The starting design is a 63-residue helical minibinder that lays its second and third helices against an N-acetyltransferase domain-containing protein from Alphaproteobacteria.

Target: MFARTPRLLLRPGWHEDAPALSRAIGEEAVVRNLSRAPWPYALGDAERFLARENDARLPSLLIAARTAGSPRIIGGIGLTADGRDGAVELGYWIARPYWGLGFATEAGRAVVALARDSLRLRRISAWHYLDNPASGHVLAKLGFHPSGHIGQRHSIARGRADACAHYVLELDESCNGPMPLAA

Starting design: MEEIVEFLKEFLEKNPNNPDKLEAGMYILVFLIQKSTDPDFRKKLLKIFYEFNDALDEYERRQ

Structure prediction before any mutation:
Amino acid sequence: MFARTPRLLLRPGWHEDAPALSRAIGEEAVVRNLSRAPWPYALGDAERFLARENDARLPSLLIAARTAGSPRIIGGIGLTADGRDGAVELGYWIARPYWGLGFATEAGRAVVALARDSLRLRRISAWHYLDNPASGHVLAKLGFHPSGHIGQRHSIARGRADACAHYVLELDESCNGPMPLAA
Amino acid sequence: MEEIVEFLKEFLEKNPNNPDKLEAGMYILVFLIQKSTDPDFRKKLLKIFYEFNDALDEYERRQ
């Protein structure tokens, strides 16, 4: 599974990506907003991430900025199954130099479209640590709404559990069904 | 393995202005890369994948 946006290529991560992935994610400001990324971030952490088994039905993608010849890895985005009730969770990160340029929203729109149109999911969830309100703004732009739940999530990089806000996006709308098109 | 590489190169050369065929080639390449374990073969596939992507970028730039 892959997607192309005006500025981005979203494609699976491959073993060969480990050096570029580790360089892109390897800032404390980035990894502290994630649950499963450590700090310091080493090449071996990227290798383990790329080798992990994923649900083959759900996208686990690198975000590459489209450039001639060799797109640059600038982030990651994916859907993961939540084991509690079969809920599917959106997660993403952008490398720090590329923050504030709308890339998270652009990638998120492509993955939401995949979730709705290709995977036929009815609902997806997301969360962010309370001290990361920028992620809440991205989620709002994608159509997520706060659920009202404040939870706790352990962060490997923080070495503790911290408070997080939970969000939901409903995808199963009859008004969003196929429309006849004049070609 | 070399036959698949040559086929994909020729497919690209024959279809540089057909976005549907270029996208189909990228789907095939994603599948092949995910199934392949040989490092040299993977390196060739990765290079071709980016060549397909470049062709799509060029097509879109001309639109």

On binder helix 2, Glu23, Met26 and Tyr27 gather around target Phe2, while Val30 meets target Pro12 and Ile33 meets target Trp14. Helix 3 runs between opposite charges: its Arg42 pairs with target Glu16, and its Asp57 and Glu60 pair with target Arg4 and Arg66. Between them, binder Phe49 and Tyr50 cover a patch around target Leu9 and Arg11. Every structure here, like every gain, loss or tie in binding, is computed rather than measured.

When you put Glu23Ser + Arg42Ala + Phe49Gly into the binder, predicted affinity falls sharply. The design cannot be placed reliably, so we can only reason from what is removed. Alanine cannot replace the salt bridge to target Glu16, and glycine leaves nothing to cover target Leu9, Arg11 and Trp14, besides tending to loosen a helix.

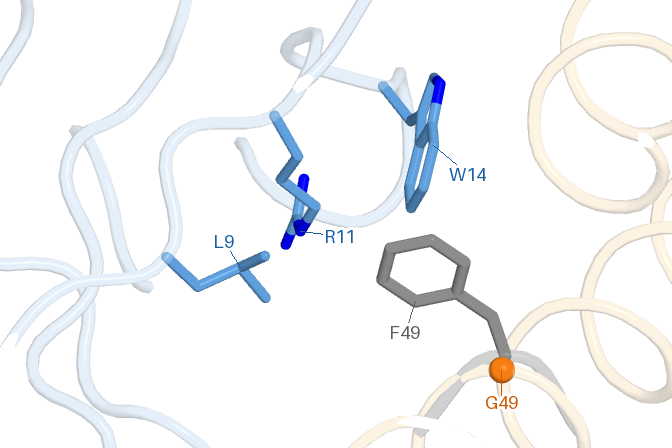
Phe49Gly overlaid on the earlier pose, with the old side chain gray, the new residue orange and target Leu9, Arg11 and Trp14 blue. Here and below, any dashes link polar atoms that lie close in one sampled model; a bond that most other predictions lack is treated as absent in the text.

Of the starting design and its Val30Trp + Tyr50His + Asn53Gln variant, the better predicted binder is the starting design, by far. The tryptophan extends beyond target Pro12 to Phe2 and Trp14, but His50 loses the hydrogen bond to target Arg11 and Gln53 the one to target Arg4. The extra hydrophobic contact apparently does not compensate.

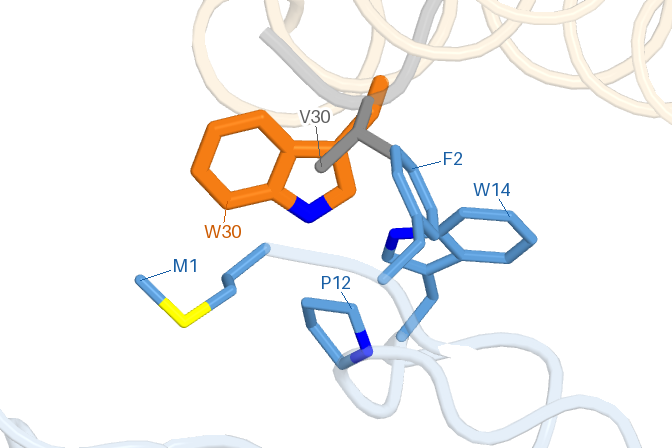
Val30Trp beside target Met1, Phe2, Pro12 and Trp14.

Set against the starting design, Ile33Trp + Arg42Lys + Glu60Tyr is predicted to bind less well. Trp33 spreads over target Pro12, Gly13 and Trp14. However, Lys42 rests on target Trp14 instead of pairing with Glu16, and Tyr60 only grazes target Arg4. Losing salt bridges at both ends of helix 3 is a plausible cause.

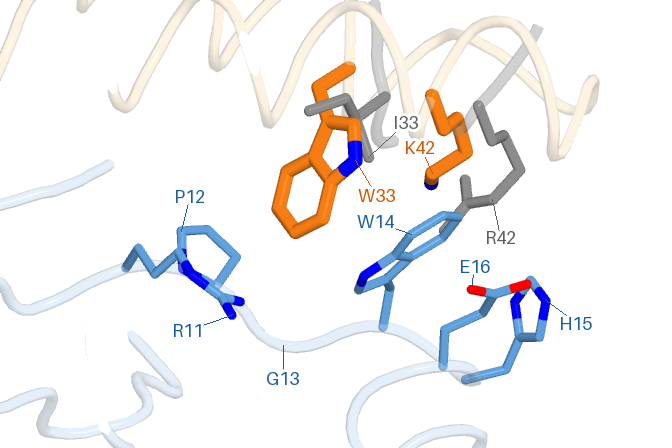
Ile33Trp + Arg42Lys along the target stretch from Arg11 to Glu16.

With Met26Asp + Tyr50Asp + Asn53Tyr in the binder, computed affinity drops steeply, and no dependable pose emerges. Met26 had lain against target Phe2 and Arg4, and Tyr50 against target Pro71, so the mutations may force charges into partly buried sites. The asparagine that hydrogen-bonded to target Arg4 is also gone.

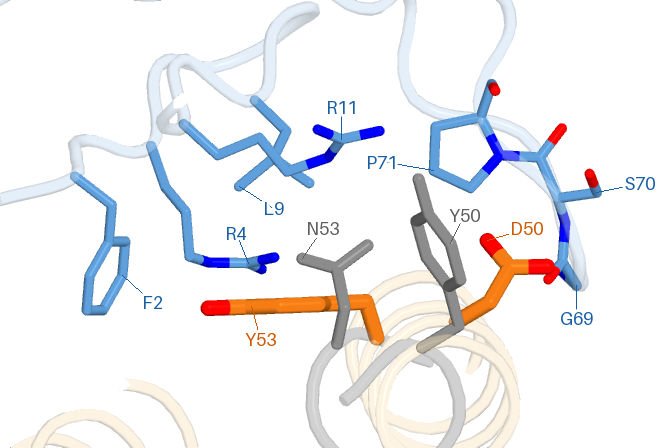
Tyr50Asp + Asn53Tyr overlaid on the earlier pose, near target Arg4, Leu9, Arg11 and Pro71.

Between the starting design and Val30Ile + Tyr50Phe + Asn53Ser, the prediction strongly favors the starting design. Phe50 touches target Leu9, Arg66 and Pro71 but lacks the hydroxyl for bonding to Arg11, while Ser53 hydrogen-bonds to target Arg4 and Arg66. The whole binder shifts: Ile30 moves onto target Phe2, and Met26 and Tyr27 come off it. That rearrangement may cost more than the new contacts return.

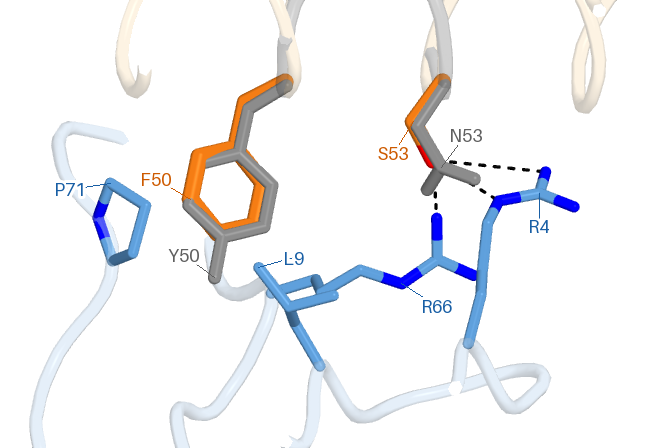
Tyr50Phe + Asn53Ser near target Arg4, Leu9, Arg66 and Pro71, with the old binder overlaid on the new pose.

Compared with the starting design, Glu6Arg + Asn53Phe + Asp54Ala shows about the same predicted binding and is not kept. Binder position 6 has no stable contact either way. Phe53 trades a hydrogen bond for packing against target Arg4, Leu9, Arg66 and Pro71, and Ala54 gives up the bond to the backbone of target Gly69. Gains and losses seem to cancel.

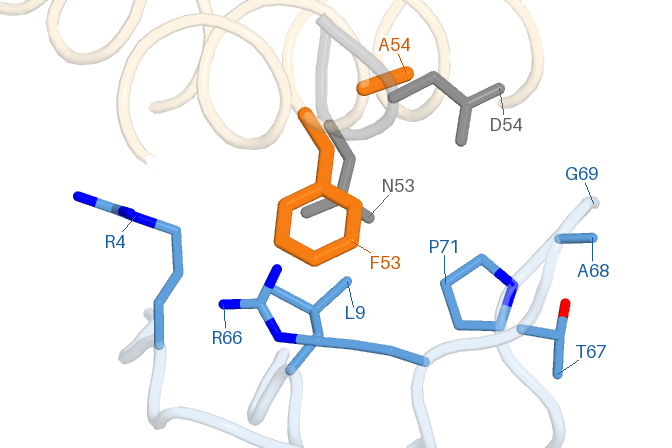
Asn53Phe + Asp54Ala with target Arg4, Leu9, Arg66, Gly69 and Pro71.

Introduce Met26Leu + Val30Met + Tyr50Val, and expected affinity falls a long way. The binder's position becomes uncertain, leaving no new contacts to interpret. Valine is probably too short to span target Arg11 and Pro71 as tyrosine did, though the changes facing target Phe2 and Pro12 could contribute too.

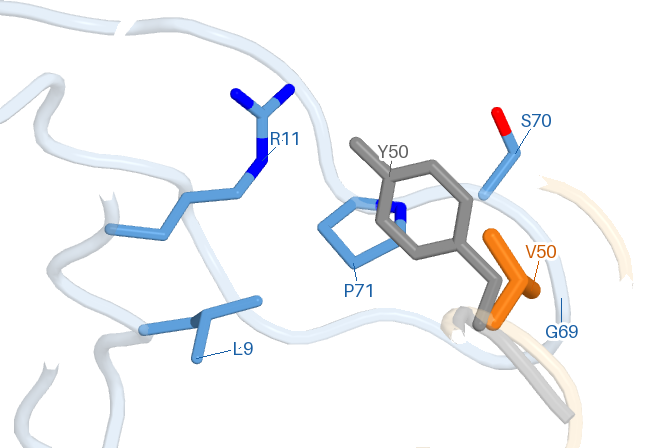
Tyr50Val overlaid on the earlier pose, facing target Leu9, Arg11 and Pro71.

Of the starting design and Phe49Ile + Asn53Gly + Asp54Thr, the former is much the stronger predicted binder. Again the variant has no trustworthy pose. The mutations replace the ring over target Leu9, Arg11 and Trp14 along with the side chains bonding to target Arg4 and Gly69, and glycine may destabilize helix 3.

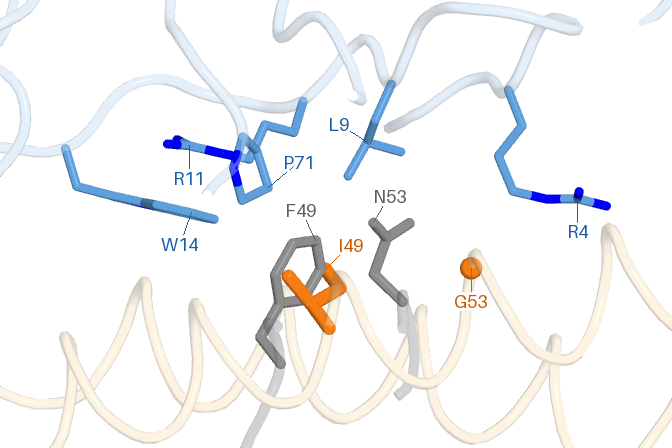
Phe49Ile + Asn53Gly with target Arg4, Leu9, Arg11 and Trp14.

Set against the starting design, Tyr27Asn + Val30Ile + Leu46Lys has superior predicted binding and becomes the best design so far. Leu46 merely touched target Glu16, whereas lysine forms a salt bridge with it and still lies along target Trp14. Ile30 reaches target Phe2 as well as Pro12, and Asn27 stays on Phe2. Both the charge pairing and the fuller packing could help, and all three mutations are carried forward.

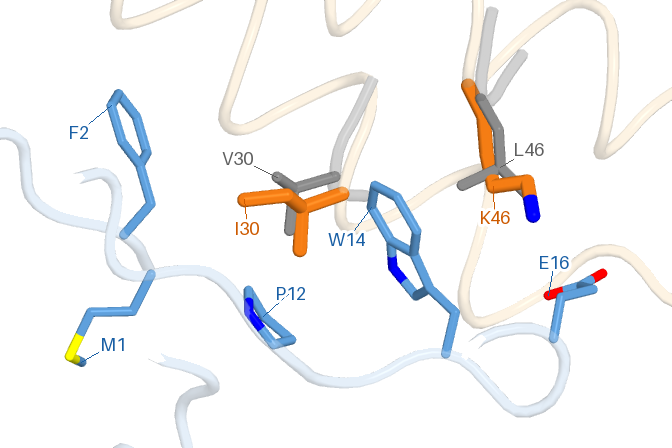
Val30Ile + Leu46Lys with target Phe2, Pro12, Trp14 and Glu16.

When you add Phe49Ile + Asn53Asp + Asp57Thr to that design, predicted affinity rises, making this the best design so far and the basis for what follows. Asp53 forms salt bridges with target Arg4 and Arg66, taking over that role from position 57, where threonine now hydrogen-bonds to Arg4. The acid may simply be better placed one turn earlier. Ile49 retains only the contact with target Trp14, while Tyr50 picks up target Leu9, so the ring at 49 appears dispensable here.

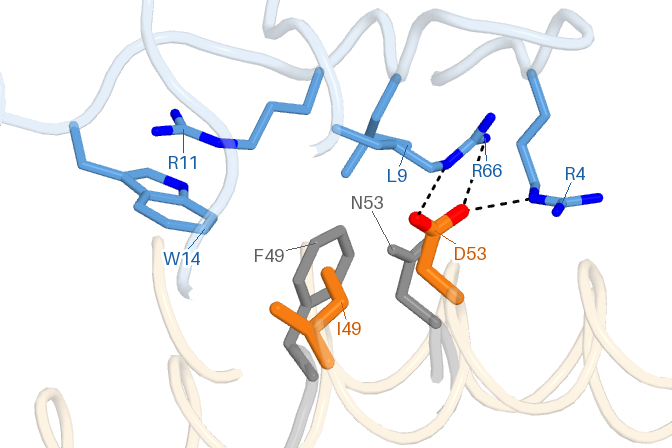
Asn53Asp + Phe49Ile with target Arg4, Leu9, Trp14 and Arg66.

Between the best design so far and Glu23Arg + Ile33Val + Asp53Asn, the variant is the weaker predicted binder. Arg23 and Val33 keep their respective contacts with target Phe2 and Trp14. Asn53 still hydrogen-bonds to target Arg4 but cannot form the salt bridges, which suggests that the charge at 53 matters, although it is not changed alone.

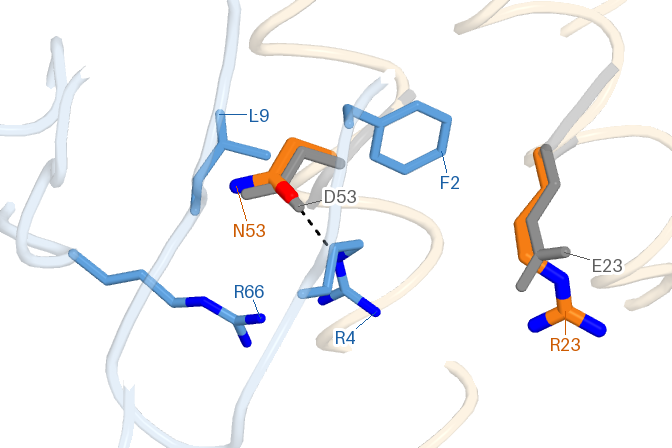
Asp53Asn + Glu23Arg with target Phe2, Arg4, Leu9 and Arg66.

Next to the best design so far, Arg42Lys + Asp53Thr + Glu60Leu is computed to bind far more weakly, and it finds no convincing placement. The acids that paired with target Arg4 are gone, as is the arginine that held target His15 and Glu16. Both ends of helix 3 are probably loosened at once.

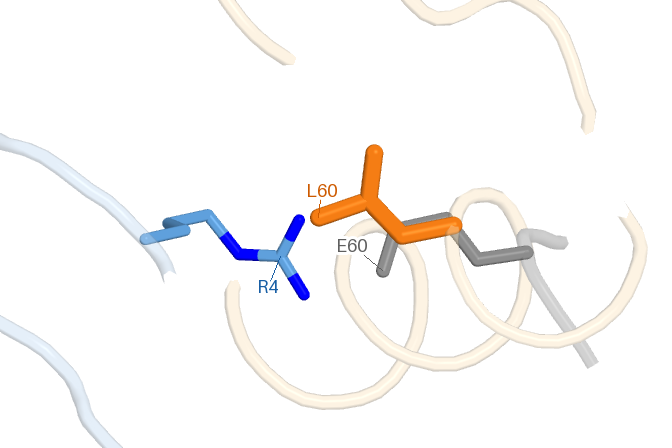
Glu60Leu overlaid on the earlier pose, beside target Arg4.

Put in Glu23Gln + Asn27Leu + Tyr50His, and predicted affinity holds, so the best design so far stands. Gln23 only brushes target Phe2, while Leu27 stays against it. His50 keeps target Pro71 but loses Leu9 and the hydrogen bond to Arg11. That bond therefore looks optional in this setting, a caution against blaming the earlier losses on it alone.

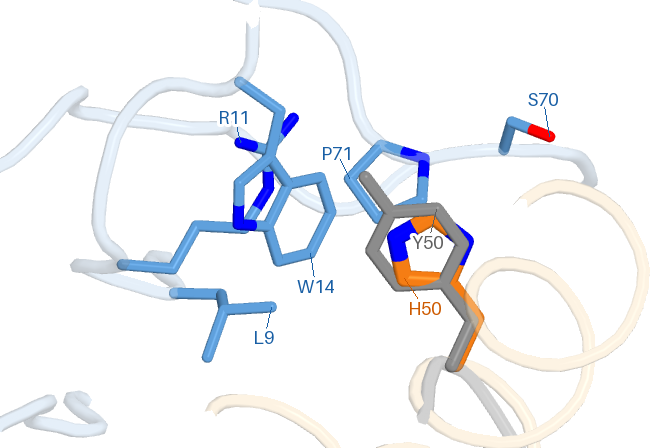
Tyr50His among target Leu9, Arg11, Trp14 and Pro71.

Of the best design so far and Arg42Asn + Leu56Met + Thr57Ile, the former is expected to bind much better. Asn42 has no lasting contact where arginine reached target His15 and Glu16. Met56 still touches target Arg4, but Ile57 cannot offer it a side-chain hydrogen bond, and even the unchanged Asp53 loses its bonds to that arginine. The damage seems to spread through the polar network.

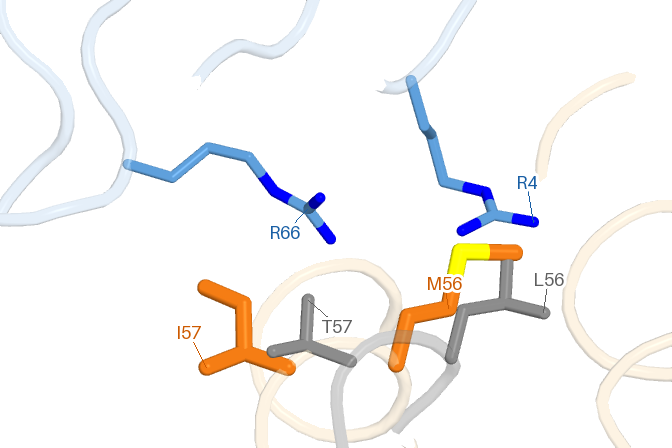
Thr57Ile + Leu56Met beside target Arg4 and Arg66.

Set against the best design so far, Glu23Ser + Asn27His + Ile30Leu is indistinguishable in predicted binding and is not adopted. Ser23 scarcely reaches target Phe2, but His27 stays on it, and Leu30 spans target Phe2 and Pro12 just as isoleucine did. This side of the interface appears to accept several ways of covering the ring.

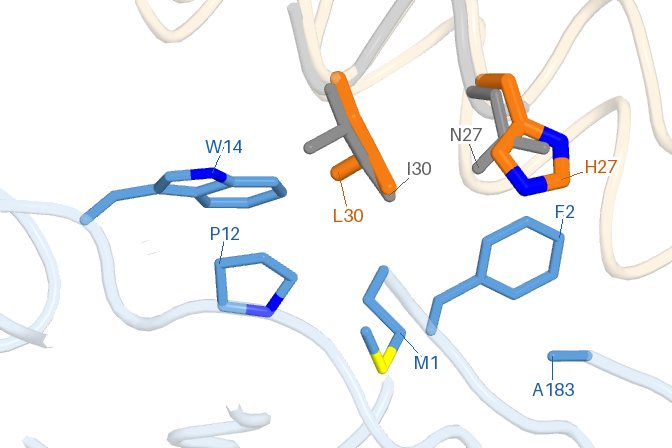
Ile30Leu + Asn27His near target Met1, Phe2, Pro12 and Trp14.

When Glu23Trp + Asn27Ile + Asp53Gln goes into the binder, modelled affinity falls heavily. Trp23 and Ile27 both lie against target Phe2. The longer, neutral Gln53 bonds to the backbone of target Leu8 and gives up the salt bridges to Arg4 and Arg66. That is a likely cost, and binder Arg42 also loses its hydrogen bond to target His15.

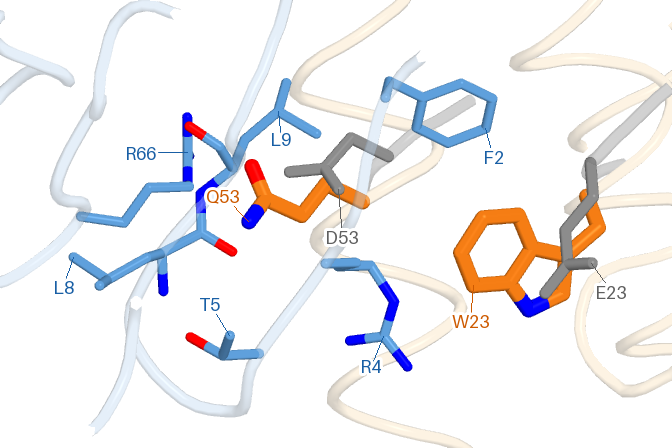
Asp53Gln + Glu23Trp with target Phe2, Arg4, Leu8, Leu9 and Arg66.

Between the best design so far and Asn27Ala + Leu56Trp + Thr57Gln, the variant is by far the poorer predicted binder. Ala27 hardly meets target Phe2, Trp56 lies against target Arg4, and Gln57 bonds to target Arg66 instead of Arg4. Binder Asp53 and Glu60 both lose their salt bridges to Arg4, perhaps because their larger neighbors displace it.

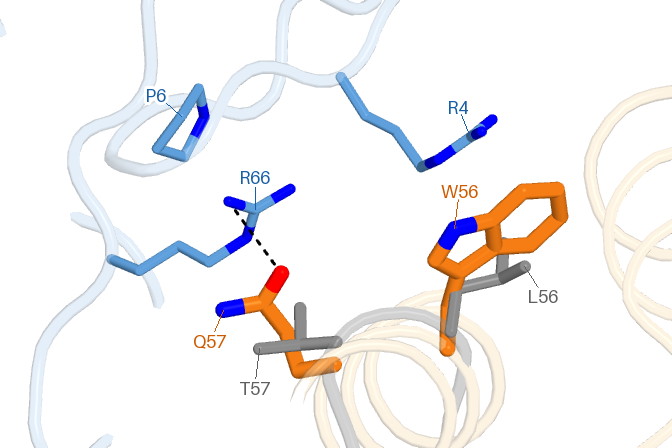
Thr57Gln + Leu56Trp with target Arg4, Pro6 and Arg66.

Compared with the best design so far, Glu6Gln + Met26Arg + Leu56Ala has greatly inferior predicted binding. Position 6 again makes no stable contact. Arg26 still touches target Phe2, but binder Glu23 and Asn27 come away from it, and Ala56 is almost out of reach of target Arg4. A charge beside the ring and thinner packing against the arginine could each be responsible.

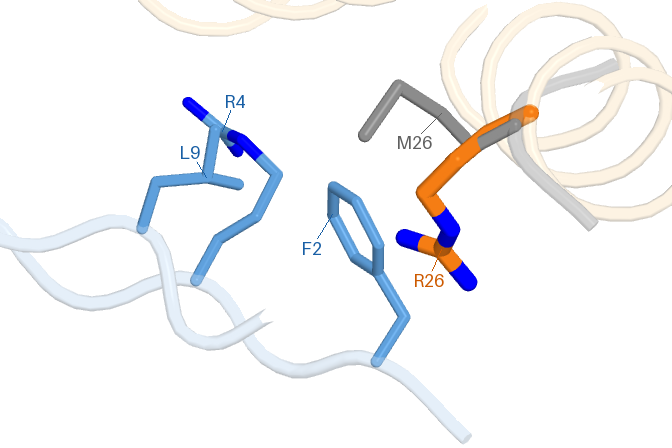
Met26Arg beside target Phe2, Arg4 and Leu9.

The best design overall carries Tyr27Asn + Val30Ile + Leu46Lys + Phe49Ile + Asn53Asp + Asp57Thr. Its interface is modelled with confidence, and it is predicted to bind far better than the starting design.

Final design: MEEIVEFLKEFLEKNPNNPDKLEAGMNILIFLIQKSTDPDFRKKLKKIIYEFDDALTEYERRQ

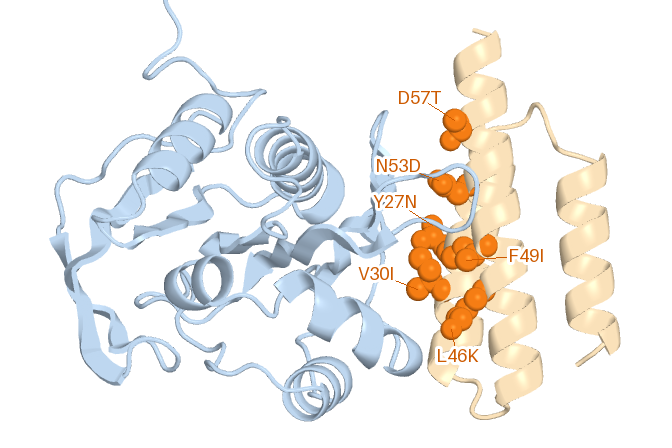
The final complex, with the target pale blue, the binder pale orange and the side chains that differ from the start as orange spheres.

The predictions favor a binder that matches the charges at both ends of this site and covers the hydrophobic surface between them. Facing target Arg4 and Arg66, they prefer a short acid, Asp53, supported by Leu56, Thr57 and Glu60. Facing target Glu16, they prefer the long, positive Arg42 and Lys46. Medium-sized hydrophobic side chains suit the rest: Met26 on target Phe2, isoleucine or leucine at 30 across target Phe2 and Pro12, and Ile33 and Ile49 on target Trp14. Binder position 50 does best with a polar ring against target Pro71, either tyrosine or, in the improved design, histidine, while positions 23 and 27 are more forgiving.

Because the mutations come in groups, these individual preferences remain inferences. Taken together, the predictions argue against neutralizing Asp53, replacing Arg42 even with lysine, putting a charge at 26 or a small side chain at 50, introducing glycine into helix 3, and changing 56 and 57 in ways that disturb the binder's hold on target Arg4.